Biochemist: The target is a ribosomal L7Ae/L30e/S12e/Gadd45 family protein from Savagea.

Target sequence: MSYEKVAKANQTIIGIKQTLKTIRAGKAVEIVIAHDADANLLLPILEEANKRQLPVTYVESKKALGEAAGIQVAASIVTLIE

Starting nanobody, numbered sequentially: QVQLVESGGGLVQAGGSLRLSCAASGSLFSGKIVGWYRQAPGKQRELVAAITYLGSAGYADSVKGRFTLSRDNAKNTVYLQMNSLKPEDTAVYYCNVIGRENYWGQGTQVTVSS

Predicted starting complex, target first:
């Protein structure tokens, strides 16, 4: 279900700098976060998402999340946009 | 009704330590990232530490090296060990699941005197 939402999304953003930019611009509609993410790298994103009351969905694995987003690497976080 | 209870706050001298606890009823923390936030008078609530379900913790620069976040998944409880406390750490401290923006507990007051 949650991985399918990522795979079906019209546009996704991956990467910390681009994610922060997208959230701050008000263009993000949801954040998908893997259970095995490295929280130290995600802290600025988590703070911005909380301030904006952005929906957060949790998934089991960075590897599966990266695959759902169509990339060949693991993804700790995938941001869905309009 | 799912409940969060923050505890462990108090008055402490600069350089001292406190250990905060946050207990949840049910399975509120299962599979989630739990964060500790603080809010000083007249300031916005800020995220100071977060811990993933598998135990990976991250910290804001202002507390890194002084605060340690841990969790006990069997007890649905997270702990914030605060060492080397400074007067600027004075705030009400809250815990919550990241992404759960509609409910906040009462928090626990931490006051650090010089």
């Amino acid at each position: 279900m949650s991985y399918e939402k990522v795979a079906k999304a019209n546009q996704t953003i991956i990467g910390i700098k681009q994610t922060l930019k997208t959230i701050r611009a008000g263009k993000a509609v949801e954040i998908v976060i893997a259970h095995d993410a490295d929280a130290n790298l995600l802290l600025p994103i988590l703070e911005e998402a909380n301030k904006r009351q952005l929906p957060v969905t949790y998934v089991e694995s960075k590897k599966a999340l990266g695959e759902a987003a169509g990339i060949q690497v693991a993804a700790s976080i995938v941001t869905l946009i309009e | 009704q799912v409940q969060l209870v923050e505890s462990g706050g108090g008055l402490v001298q600069a350089g001292g330590s406190l250990r905060l606890s946050c207990a949840a009823s049910g399975s509120l923390f299962s599979g989630k990232i739990v964060g500790w936030y603080r809010q000083a008078p007249g300031k916005q609530r800020e995220l100071v530490a977060a811990i993933t379900y598998l135990g990976s913790a991250g910290y804001a620069d202002s507390v890194k090296g002084r605060f340690t976040l841990s969790r006990d998944n069997a007890k649905n409880t997270v702990y914030l060990q605060m060492n080397s406390l400074k007067p600027e750490d004075t705030a009400v401290y809250y815990c919550n699941v990241i992404g759960r923006e509609n409910y906040w507990g009462q928090g626990t007051q931490v006051t650090v005197s010089s």

Structural biologist: All structures and binding outcomes here are computed predictions, not measurements.

Biochemist: Is the nanobody with S56D, G58W and G99L a predicted gain or loss for binding?

Structural biologist: Seemingly a large loss, with no reliable pose. In CDR2, S56 hydrogen-bonds to the backbone of target A39, and aspartate there may be repelled by target D36 and D38. Both glycines graze the target, so bulk could also hurt.

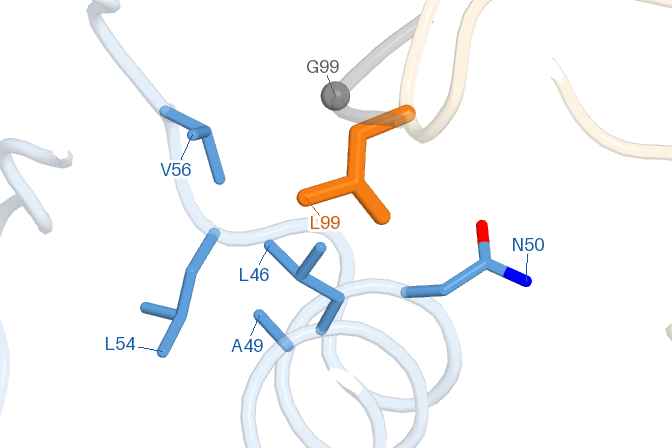
G99L near target L46, N50 and V56, with old side chains gray, new ones orange and target residues blue. Dashes in these pictures mark polar contacts in a single prediction; the text follows the consensus of the predictions, so the two can differ.

Biochemist: Are S56N and A57V expected to increase affinity?

Structural biologist: No real change is expected, so the baseline stays. N56 swaps serine's bond for bonds to the backbone of target D36 and A37, suggesting that another neutral polar group suits this loop. V57, like alanine, only brushes the target.

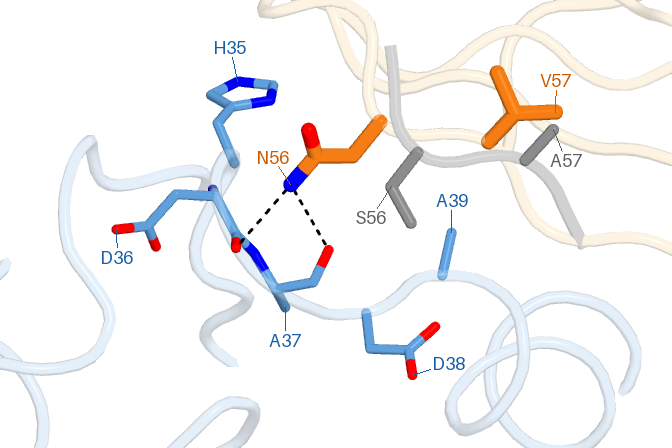
S56N and A57V beside target H35 through A39.

Biochemist: Any binding penalty from I33A with Y53Q?

Structural biologist: Yes, a predicted penalty. Binder I33, in CDR1, rests against target I33, L46 and Y58, while alanine reaches only Y58. Position 53 just skims target H35 either way, so lost hydrophobic packing is the likelier cause.

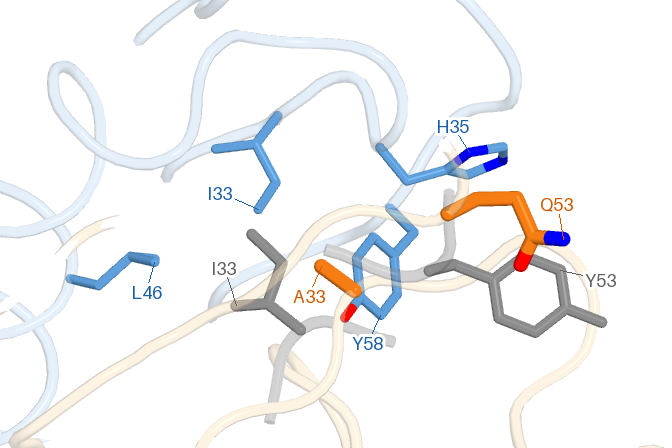
I33A and Y53Q with target I33, H35, L46 and Y58.

Biochemist: In which direction do L54I, S56D and A57L push binding?

Structural biologist: Downward, in the prediction, and the pose becomes uncertain. Binder L54 normally leans on target D36, and A57 hardly touches anything. Aspartate at 56 again sits by the acidic loop, which is suspicious, though it never appears alone.

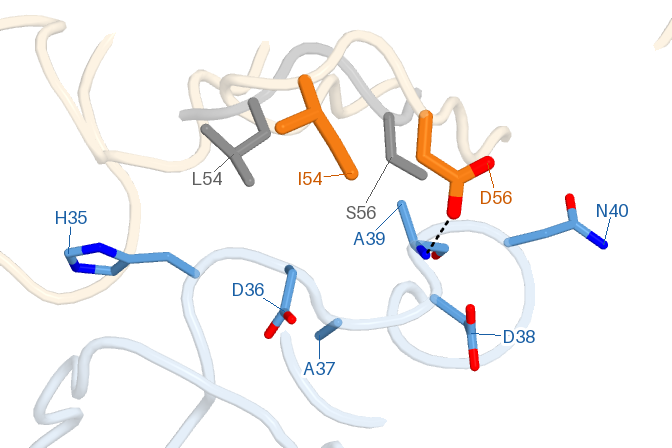
S56D and L54I beside target H35 through N40.

Biochemist: I only have budget for variants that improve binding. Does I98N with G99Y qualify?

Structural biologist: It qualifies; predicted binding rises sharply, making this the baseline. In CDR3, N98 keeps isoleucine's packing on target L46 and backbone bond to target Y58, adding a hydrogen bond to the L46 backbone and contact with target V56. Y99 bonds backbone to backbone with V56, which glycine only grazed. CDR3 seems to pair better with that strand, though the mutations share the credit.

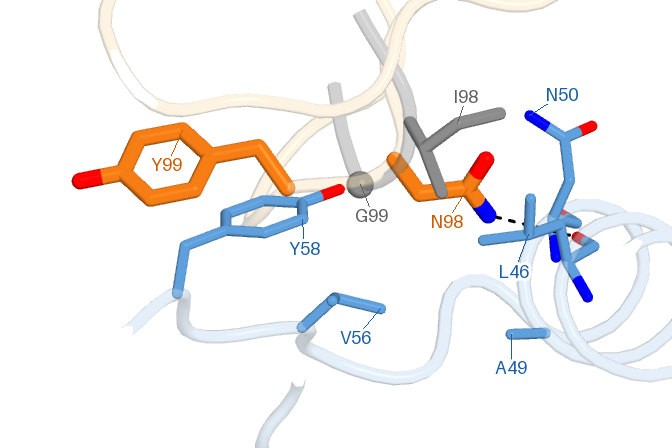
I98N and G99Y with target L46, N50, V56 and Y58.

Biochemist: Would you call S56H with N98V a gain or a loss?

Structural biologist: A large predicted loss, without a dependable pose. Valine cannot make N98's side-chain hydrogen bond, and histidine may be too big for serine's place by target A39.

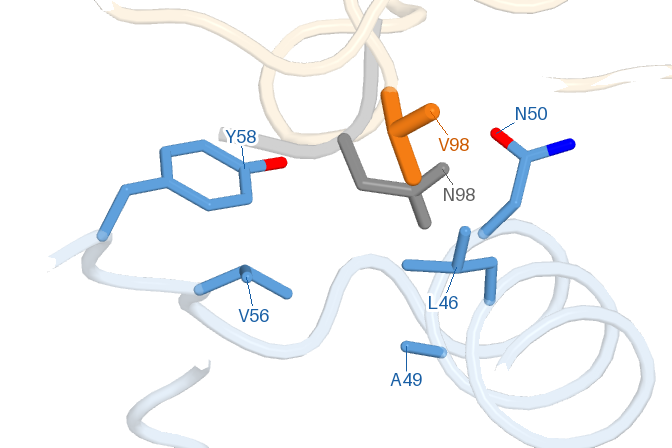
N98V with target L46, N50, V56 and Y58.

Biochemist: Should K32P with Y53F increase affinity?

Structural biologist: Yes, an increase is expected, and both join the baseline. P32 lies against target Y58 as lysine did, while F53 loses tyrosine's steady contact with target H35, so neither contact explains the gain. Elsewhere, N98 shifts its bonding from target L46 to the backbone of target L54 and V56, and binder A57 gains a backbone bond to target N40.

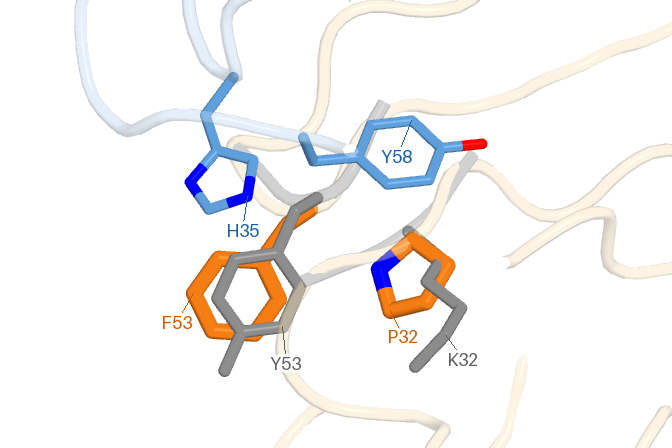
K32P and Y53F with target H35 and Y58.

Biochemist: Any penalty from N98K, R100L and N102H?

Structural biologist: Yes, a heavy one is predicted, and no pose is trustworthy. These mutations replace N98, which bonds to the target backbone; R100, which pairs with target V56 and touches T57; and N102, which bonds to target N50 and Q53. Disturbing so much of that polar network probably unseats CDR3.

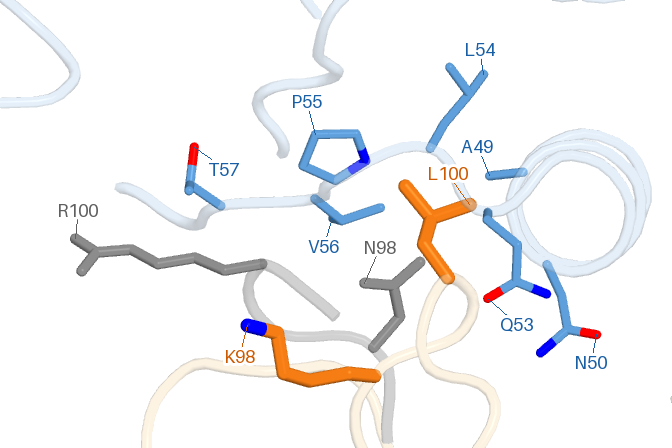
R100L and N98K laid onto the baseline pose, near target N50 and Q53 through T57.

Biochemist: Which way do G58A, N98D and Y99W push binding?

Structural biologist: Steeply downward, as modelled. D98 holds no steady contact, plausibly because aspartate cannot donate hydrogen bonds to backbone carbonyls as asparagine can. W99 leaves tyrosine's place on target T57 and Y58 for A49, N50 and V56. A58 presses on target A39, N40 and L43, and binder I33 loses its grip on target I33 and L46.

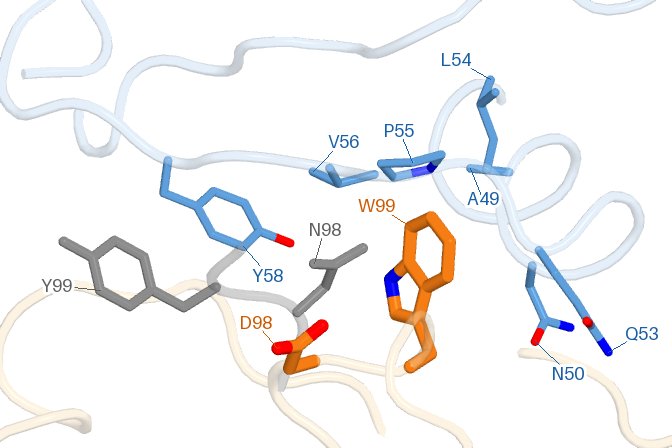
Y99W and N98D near target N50, V56 and Y58, with the old binder laid onto the new pose.

Biochemist: Does G31V with A50V earn a place in my budget?

Structural biologist: It doesn't; predicted binding falls a long way. V31 lacks glycine's backbone bond to target H35. V50 packs against target A39, L43 and L46, which alanine only brushed, but binder I33 comes off target I33 and L46. The extra bulk may prop the surfaces apart.

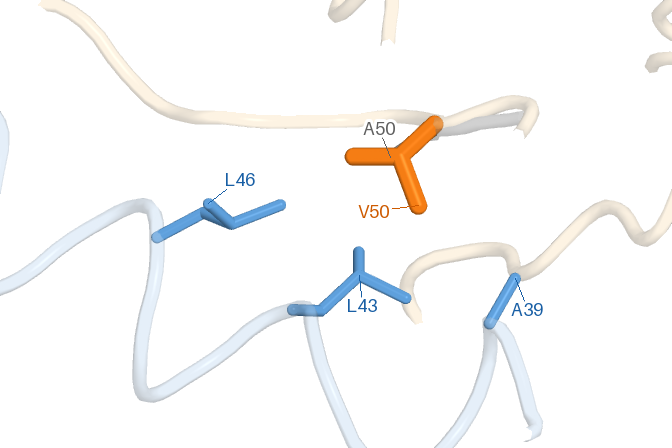
A50V facing target A39, L43 and L46.

Biochemist: Gain or loss for L54Y, G58D and N96S?

Structural biologist: Seemingly a large loss in predicted binding. Y54 keeps leucine's contacts with target H35 and D36, and position 96 still grazes target N50. D58, however, puts a charge against nonpolar target A39 and L43. That may be why the pose shifts and binder A57 and Y59 lose backbone bonds to target N40.

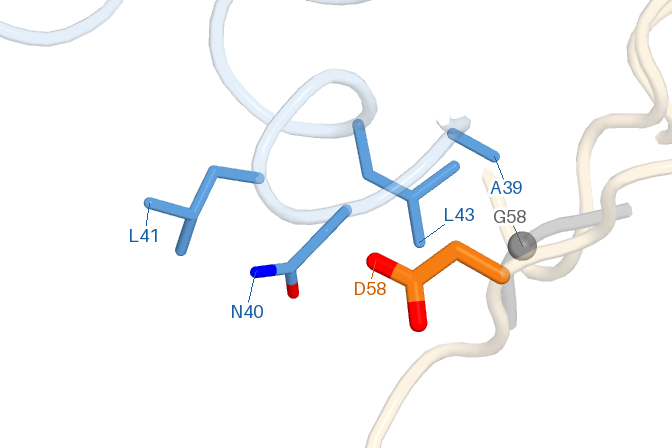
G58D with target A39, N40, L41 and L43.

Biochemist: Are Y99I and R100I expected to raise affinity?

Structural biologist: No; a large decrease is expected, with no settled pose. Y99 lay on target T57 and Y58, and R100 paired with target V56. Adjacent branched side chains might distort that stretch of CDR3, but that is a guess.

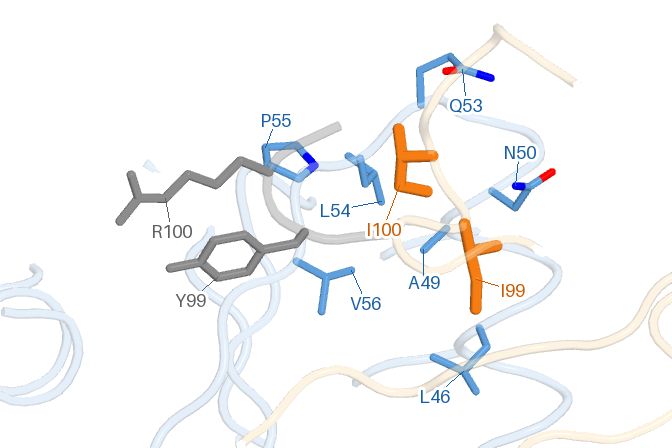
R100I and Y99I laid onto the baseline pose, near target L46, N50 and V56.

Biochemist: Any penalty from G58A with N98R?

Structural biologist: Yes, a large predicted penalty. R98 bonds to the backbone of target Q53 and L54, rather than L54 and V56. A58 again presses into target A39, N40 and L43, and the backbone bonds from binder A57 and Y59 to N40 disappear. Even a methyl may crowd this spot, although arginine could share the blame.

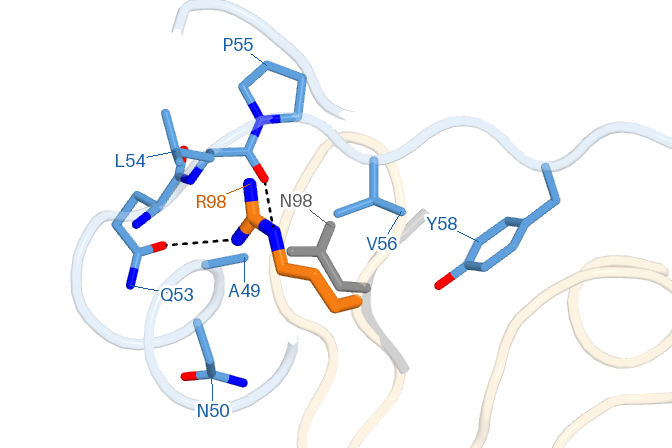
N98R with target Q53, L54, V56 and Y58.

Biochemist: Where do P32R and A50F send binding?

Structural biologist: Far downward in the prediction, leaving no credible pose. Arginine replaces the proline on target Y58, and phenylalanine enters the space by target A39, L43 and L46 where valine already seemed too large.

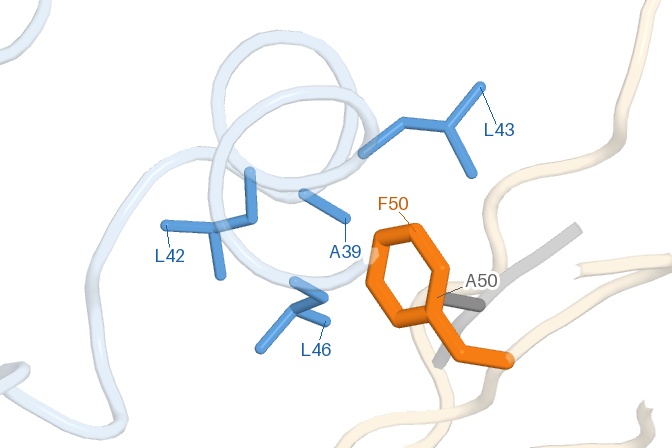
A50F facing target A39, L42, L43 and L46.

Biochemist: Does I33L with Y99N qualify as an improvement?

Structural biologist: It doesn't; predicted binding is about flat, and the baseline stands. L33 keeps isoleucine's hydrophobic partners and adds target L42. N99 gives up tyrosine's packing on target T57 and Y58, so either the ring is dispensable or leucine compensates.

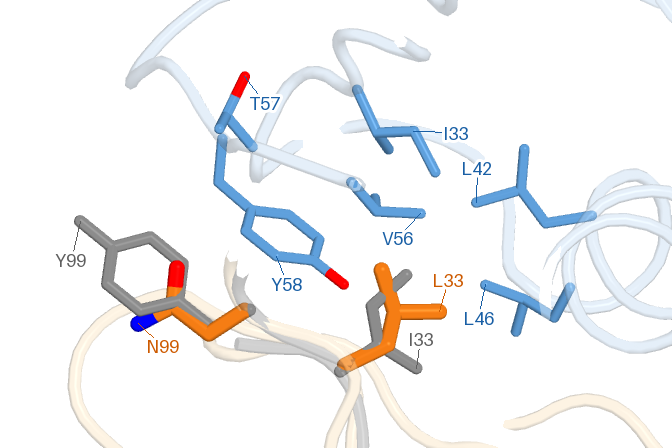
I33L and Y99N with target I33, L42, L46, T57 and Y58.

Biochemist: In your view, are P32S, L54R and N102P a gain or a loss?

Structural biologist: A predicted gain, and all three enter the baseline. S32 stays on target Y58. R54 retains leucine's contacts with target H35 and D36 and adds a bond to the backbone of target E60; its positive charge plausibly suits this acidic area. P102 packs on target N50 and Q53 instead of bonding to them, while binder Y37 and N96 gain bonds to N50. No mutation can be singled out.

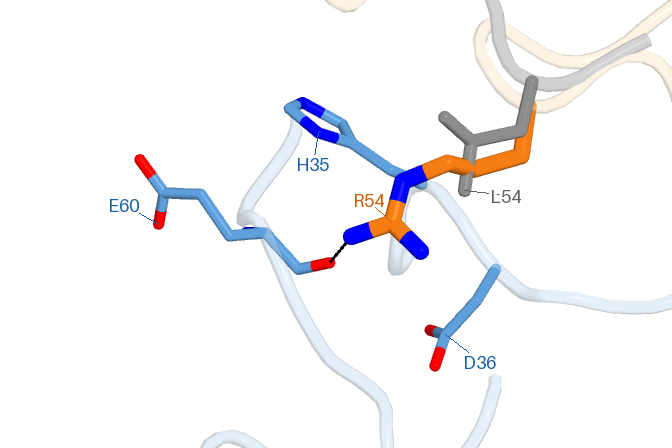
L54R with target H35, D36 and E60.

Biochemist: Do you expect higher affinity from S32V, F53L and R100W?

Structural biologist: No, I expect a large decrease. V32 moves from target Y58 to H35, and L53 touches target D36 as well as H35. W100 loses arginine's backbone pairing with target V56. The pose shifts and binder I33 leaves target I33 and L46, so the new contacts apparently cost more valuable ones.

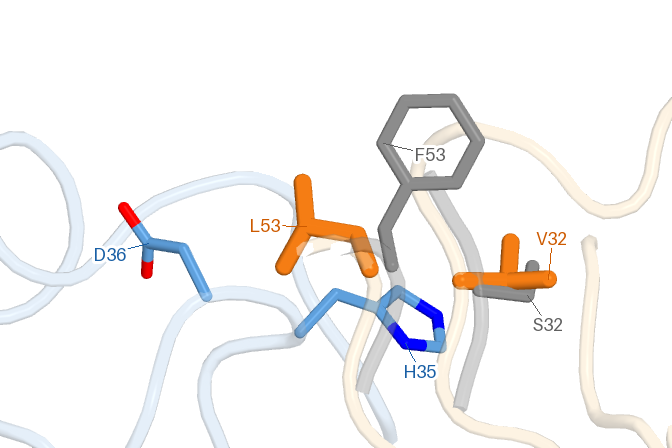
F53L and S32V near target H35 and D36, with the old binder laid onto the new pose.

Biochemist: Any penalty from S32D with Y59M?

Structural biologist: Yes, a large one is predicted. D32 still touches target Y58, and M59 gains a backbone bond to target N40, where tyrosine only skimmed L43. Binder I33, Y37 and T52 lose their packing on target I33, bond to N50 and packing on A39, respectively. Added negative charge may be unwelcome, but the cause is unclear.

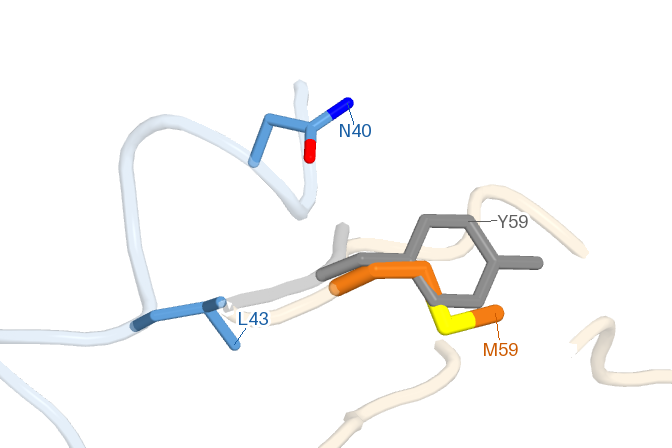
Y59M with target N40 and L43.

Biochemist: In which direction do S32R and F53W push binding?

Structural biologist: Downward, by prediction. Both larger side chains keep their partners, target Y58 and H35, but N98 loses its bonds to the backbone of target L54 and V56. The bulk may disturb CDR3 indirectly.

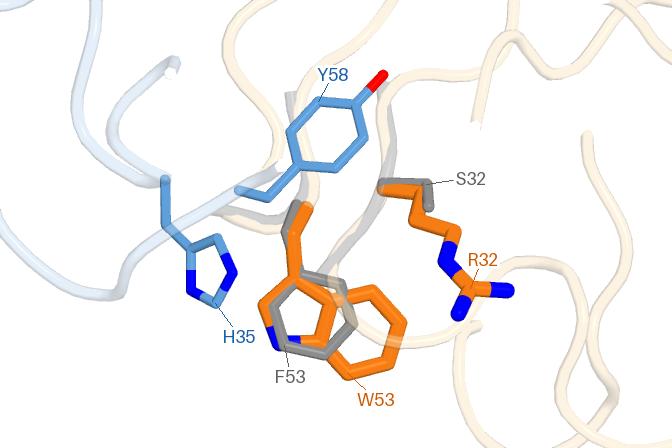
S32R and F53W with target H35 and Y58.

Biochemist: Which design comes out best overall?

Structural biologist: The one carrying K32S, Y53F, L54R, I98N, G99Y and N102P relative to the start. It is predicted to bind far better, with a confident interface.

Its sequence: QVQLVESGGGLVQAGGSLRLSCAASGSLFSGSIVGWYRQAPGKQRELVAAITFRGSAGYADSVKGRFTLSRDNAKNTVYLQMNSLKPEDTAVYYCNVNYREPYWGQGTQVTVSS

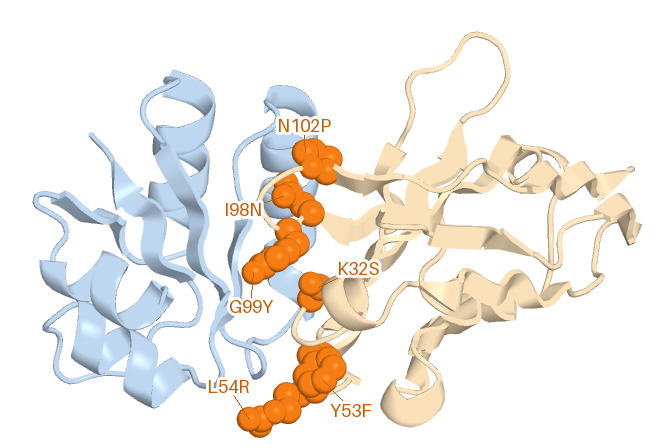
The final complex, target pale blue and binder pale orange, with side chains that differ from the start as orange spheres.

Biochemist: So what does this target want from a binder?

Structural biologist: The predictions favor a CDR3 paired with the target strand around V56, with asparagine at 98 bonding to the backbone and R100 kept. They favor isoleucine or leucine at 33 against target I33, L46 and Y58, L47 against target L43, and polar Y37 and N96 meeting target N50 beside P102. Along the target's H35 to A39 loop, they favor F53, a positive R54 and a small neutral hydrogen bonder at 56.

Keep G31, A50 and G58 small. Avoid aspartate at 32, 56, 58 and 98, and hydrophobic replacements at 100, remembering that all were judged alongside other mutations. Above all, the predictions disfavor extra contacts that come at the expense of binder I33's packing or CDR3's hydrogen bonds.